Student: What is the starting design, and how does it sit on its target?

Tutor: It is a nanobody against HycH, a formate hydrogenlyase maturation protein from Eggerthellaceae. Every structure and binding effect here is a model's prediction, not an experimental finding.

Student: Here are the sequences, numbered sequentially along each chain.

Target: MGKKVVFYRLTAKFVDSAVDIPEEVSNIMYYTLSVGHHTGVADCLSPCLSCSMDTYCSIVSHIDSQEARYKLEGIMRFGEIQIDKVHVPALAKALKKELQSLYLRKTSKLYAAEITWLTQFLDLLEEVRTQTAMYMMGRLTDEQ

Starting nanobody: EVQLVESGGGLVQAGGSLRLSCVASGIILSLHGMAWYRQPPGNERDWVATIVHDLKIIADSVKGRFTVSRDNAKNTLYLQMNSLEPEDTATYYCWDVNTKIWGQGTLVTVSS

Tutor: The binder lies against a helical surface. Its framework W47 and CDR2 residues T50 and I57 gather around target Y103. Elsewhere in CDR2, V52 meets target T119 and L122, H53 hydrogen-bonds to target E126, D54 forms a salt bridge with target K96, and L55 rests on target K96 and Q100. In CDR3, V97 and N98 touch target T119 and Q120, respectively.

Student: Each step mutates the best design so far. Will H32→F with T50→S bind worse?

Tutor: Yes, it is predicted to, so neither is kept. In CDR1, F32 leans on target D123, which histidine only grazed. S50 still meets target Y103 but lacks threonine's methyl, and binder I57 loses target L99. Looser packing may be the cost, though either mutation could be responsible.

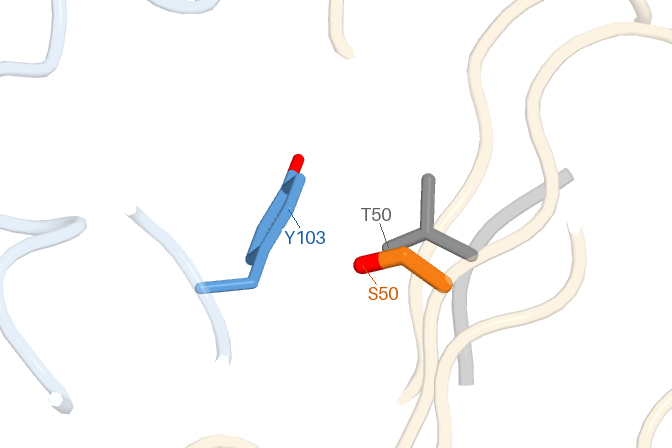
T50→S beside target Y103, with the old side chain gray, the new one orange and target residues blue. In every panel, a dashed line is a polar contact in that particular model; the discussion ignores those that don't recur across predictions.

Student: Does L31→S undermine what the starting design does well?

Tutor: No, it improves predicted binding, and S31 is carried forward. Both side chains only brush target D123, so contacts don't explain the gain. A polar residue may suit this acidic edge better than greasy leucine.

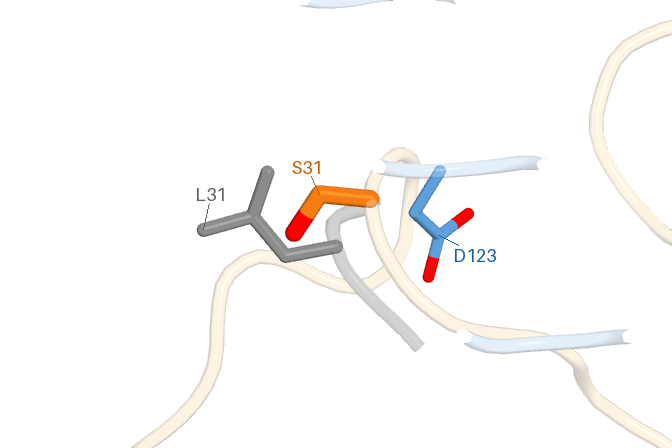
L31→S beside target D123.

Student: With T50→R and L55→P, does the binder hold on any differently?

Tutor: Yes, its predicted hold is far weaker, so both are dropped. The binder shifts pose: R50 leaves target Y103 to pair with the target's D54, and position 55 moves from target K96 to E73, M76 and R77. Arginine may crowd the original site, or proline may distort CDR2.

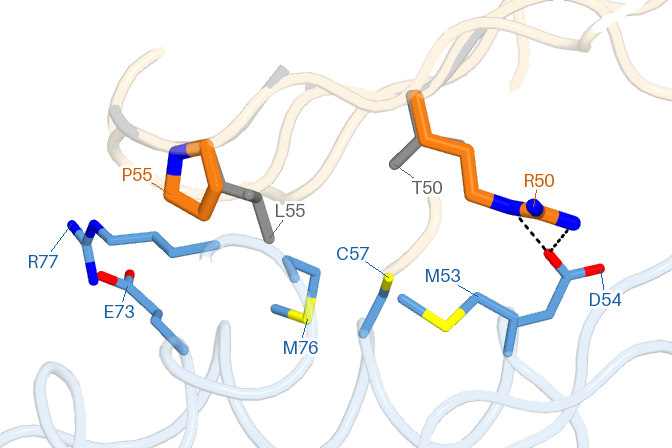
T50→R and L55→P near target D54, E73, M76 and R77, with the old binder laid onto the new pose.

Student: Are G33→N and V97→T bad news for binding?

Tutor: Yes, very bad in the prediction, and no reliable pose emerges. G33 in CDR1 lies near target T119 and D123, perhaps without room for a side chain. Threonine also puts a hydroxyl where V97 offers target T119 a methyl.

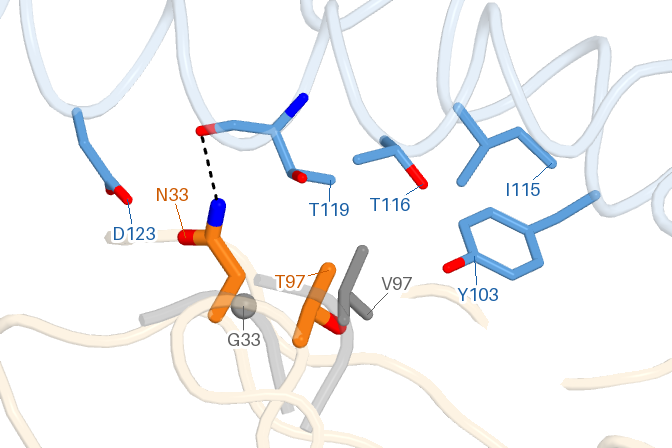
G33→N and V97→T near target T119 and D123.

Student: Is the T50→V and D54→Y variant going to bind worse?

Tutor: Yes, far worse by prediction, with no dependable placement. Valine removes a hydroxyl beside target Y103, and tyrosine replaces the charge paired with target K96 with a bulky ring. Their effects can't be separated.

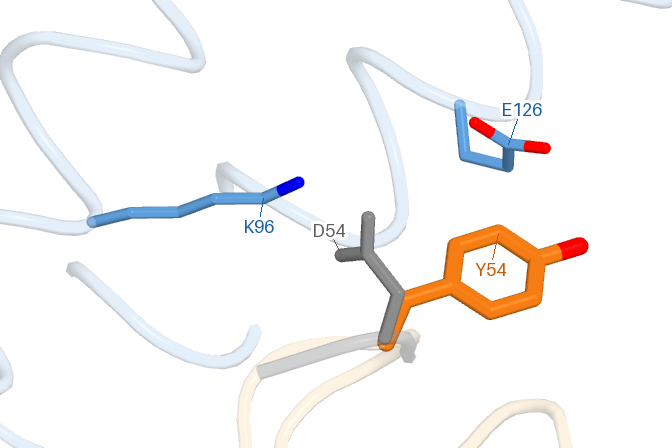
D54→Y near target K96 and E126, with the variant laid onto the earlier pose.

Student: Do L55→F and N98→T undercut the best design so far?

Tutor: No, they build on its predicted binding, and both stay. Like leucine, F55 rests on target K96, perhaps covering more of the lysine's hydrocarbon stem. T98 only skims target Q120, giving up asparagine's hydrogen bond to target D123, and binder D54 loses its salt bridge. Neither polar link seems essential.

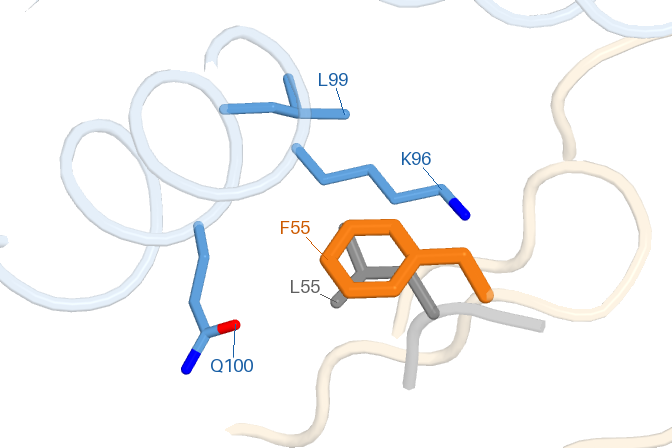
L55→F beside target K96, L99 and Q100.

Student: If we swap in S31→L and K100→Q, does the grip change?

Tutor: Yes, the modelled grip weakens. Position 31 still grazes target D123, and position 100 in CDR3 still grazes target T116. Restoring leucine undoes an earlier gain, which may be enough, though losing lysine could contribute.

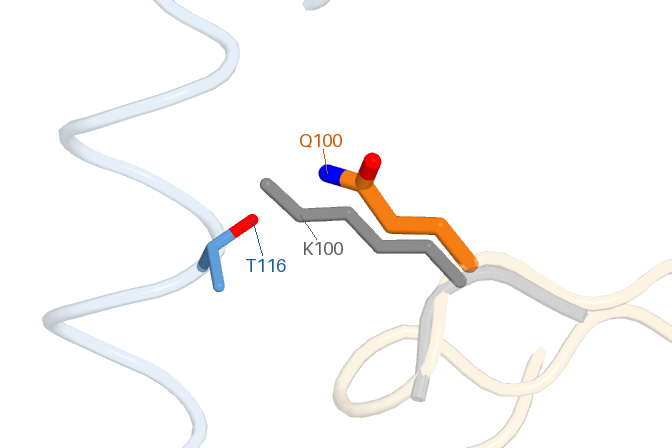
K100→Q beside target T116.

Student: Is S31→L together with V97→I bad news?

Tutor: Yes, predicted binding falls. The larger I97 meets target T119 as valine does, and L31 stays at the fringe of target D123. With leucine back again, we can't blame isoleucine.

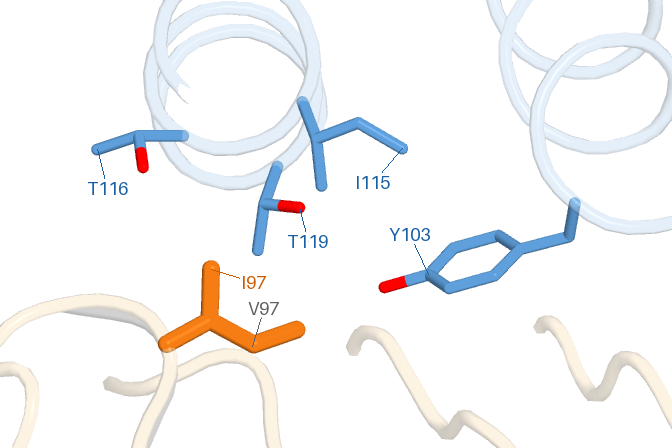
V97→I near target Y103, I115, T116 and T119.

Student: Will F55→L with K100→Q bind worse?

Tutor: Yes, that is the prediction. L55 keeps contact with target K96, and Q100 stays barely within reach of target T116. Binder D54 regains its salt bridge, V52 picks up target L122, and the T98 backbone hydrogen-bonds to target Q120. Those additions apparently don't offset losing the ring, the lysine or both.

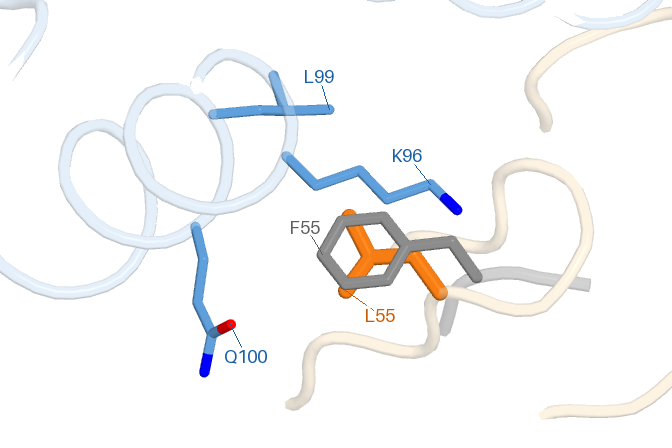
F55→L beside target K96, L99 and Q100.

Student: Do T98→V and T99→G undermine what already works?

Tutor: No, they add to predicted binding, and both are carried forward. Threonine only skimmed target Q120, whereas V98 settles against it and T119, suggesting that a nonpolar surface fits here. Position 99 makes no lasting contact either way, but glycine may let CDR3 adjust, since binder K100 now hydrogen-bonds to target T116. The credit can't be divided.

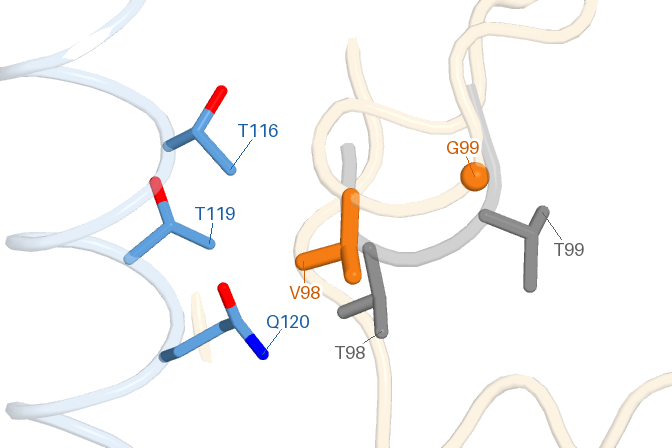
T98→V and T99→G near target T116, T119 and Q120.

Student: With S31→N, does the binder hold on differently?

Tutor: Not really; the computed hold is about the same, and serine stays. Asparagine likewise just brushes target D123, while binder H53 moves its hydrogen bond from target E126 to D123. This fits a preference for small polar residues at 31.

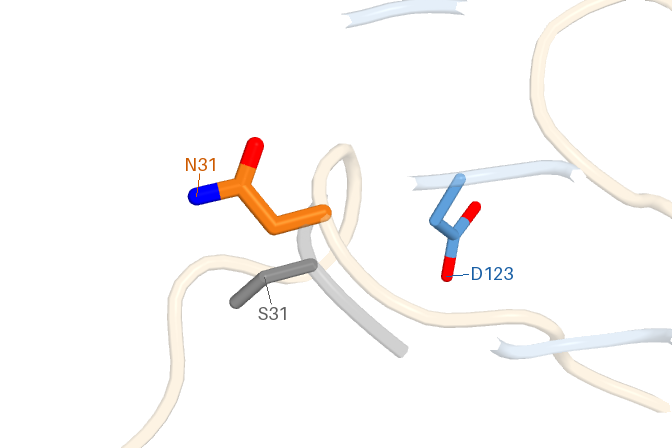
S31→N beside target D123.

Student: Do S30→M and F55→S spell trouble?

Tutor: Yes, predicted binding drops sharply, and the pose changes. Position 30 in CDR1 has no steady contact before or after. F55 covered target K96, whereas S55 only grazes target E73, M76 and R77. Losing the ring is the likelier cause, though it isn't isolated.

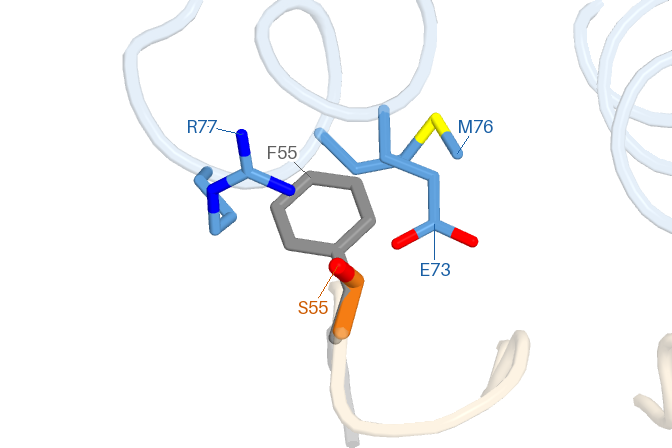
F55→S near target E73, M76 and R77, with the old binder laid onto the new pose.

Student: Is V52→I with H53→Y going to bind worse?

Tutor: Yes, far worse in the model, which finds no convincing pose. V52 fits against target T119 and H53 hydrogen-bonds to target E126. Both replacements are larger, so crowding is plausible.

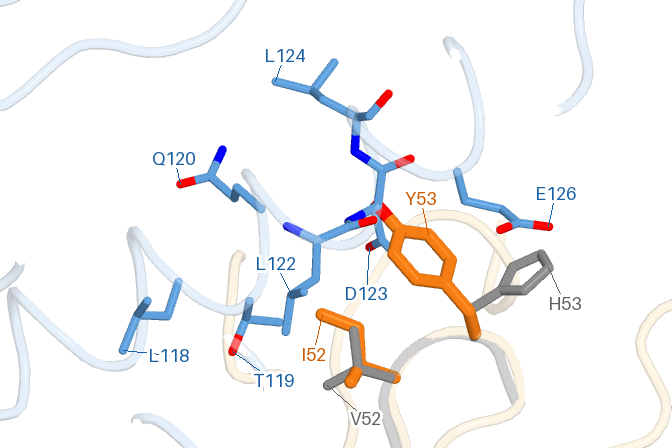
V52→I and H53→Y near target T119, L122 and E126, with the variant laid onto the earlier pose.

Student: Does V52→N undermine the best design so far?

Tutor: Yes, severely by prediction, leaving no trustworthy pose. This single mutation shows that position 52 matters. Valine sits against target T119, near L99 and L122, where a polar amide probably lacks hydrogen-bond partners.

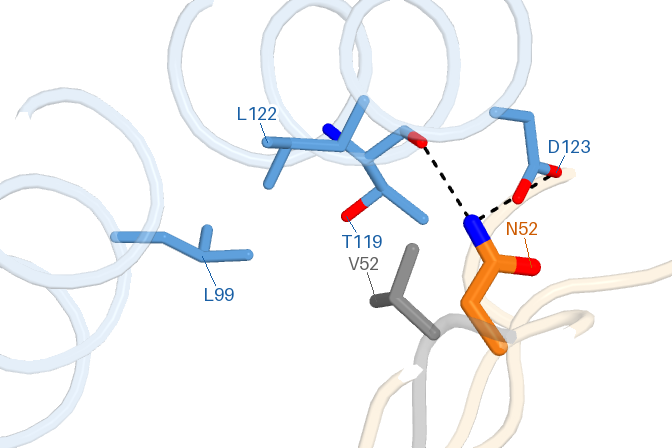
V52→N among target L99, T119, L122 and D123.

Student: Does V98→Q change the hold?

Tutor: Yes, the predicted hold loosens. Glutamine keeps the contacts with target T119 and Q120 and adds a hydrogen bond to target D123. However, binder H53 switches from target E126 to D123, and binder K100 loses its bond to target T116. That switch also accompanied S31→N without a penalty, so the lost lysine bond or poorer packing seems more relevant.

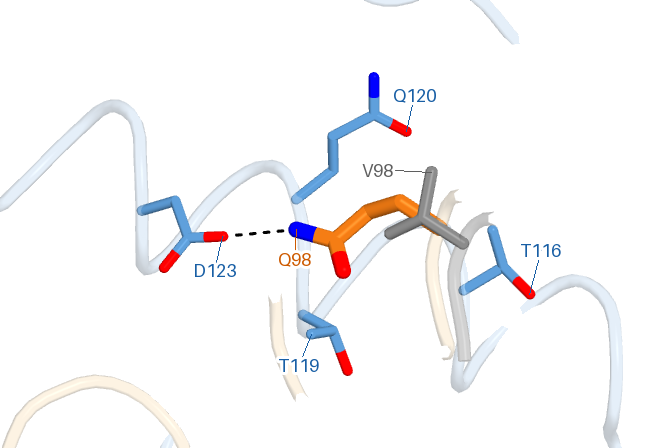
V98→Q near target T116, T119, Q120 and D123.

Student: Are T50→A and F55→D bad news?

Tutor: Yes, predicted binding is far poorer, with no reliable placement. Alanine can't supply the hydrogen bond T50 now makes to target Y103. Aspartate might seem a match for target K96, but it gives up the ring's broad nonpolar surface. Either loss could matter.

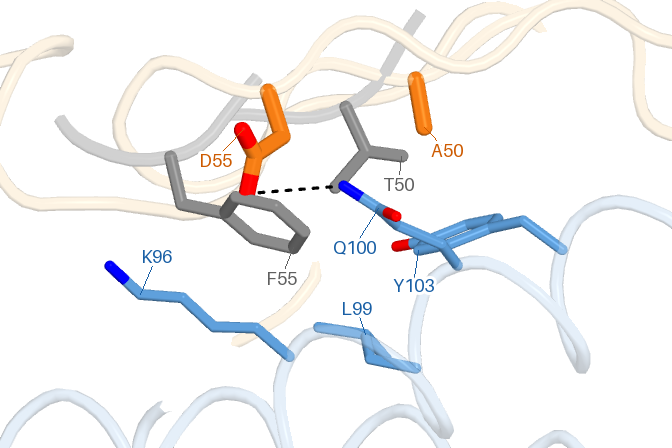
T50→A and F55→D near target K96 and Y103.

Student: Will F55→Y with I57→L bind worse?

Tutor: Yes, far worse in the prediction, and the pose becomes uncertain. Tyrosine adds a hydroxyl to the ring on target K96. Leucine moves the branch of I57, which nestles among target L99, Q100, Y103 and L104. Even conservative mutations may spoil a close fit, though we can't tell which does.

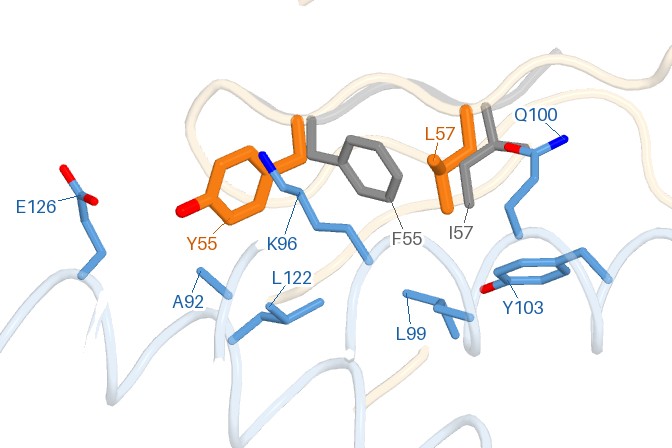
F55→Y and I57→L near target K96, L99, Q100 and Y103.

Student: Which design comes out best overall?

Tutor: The one carrying L31→S, L55→F, N98→V and T99→G. It is predicted to bind far better than the start, with a confidently modelled interface that also pairs framework E44 with target K109.

Final nanobody: EVQLVESGGGLVQAGGSLRLSCVASGIILSSHGMAWYRQPPGNERDWVATIVHDFKIIADSVKGRFTVSRDNAKNTLYLQMNSLEPEDTATYYCWDVVGKIWGQGTLVTVSS

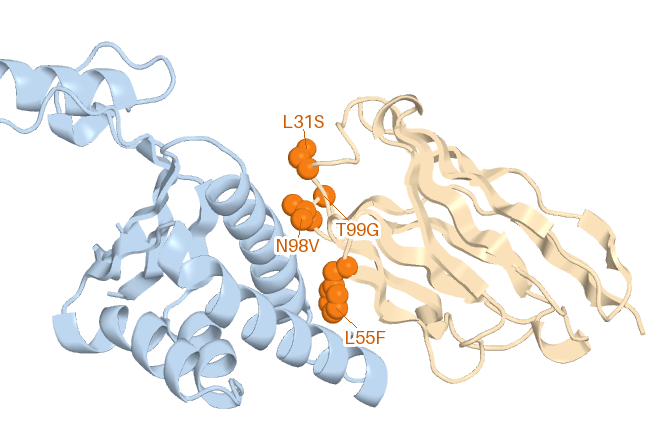
The final complex, with the target pale blue, the binder pale orange and side chains that differ from the start as orange spheres.

Student: So what does this target want from a binder?

Tutor: The predictions favor closely fitted, mostly nonpolar side chains on its helices. Binder W47 and I57 cover target Y103 and L104, and F55 covers target K96. Valines at 52, 97 and 98 meet target T119. Polar support comes from binder T50 to target Y103, H53 to target E126, and K100 to target T116. Position 31 does best small and polar, and glycine at 99 accompanies valine at 98.

The predictions argue against leucine at 31, asparagine at 52 and glutamine at 98. Replacing T50 or putting proline or a polar residue at 55 also fares badly, though only paired mutations support that. An added hydrogen bond or salt bridge is no guarantee of better predicted binding.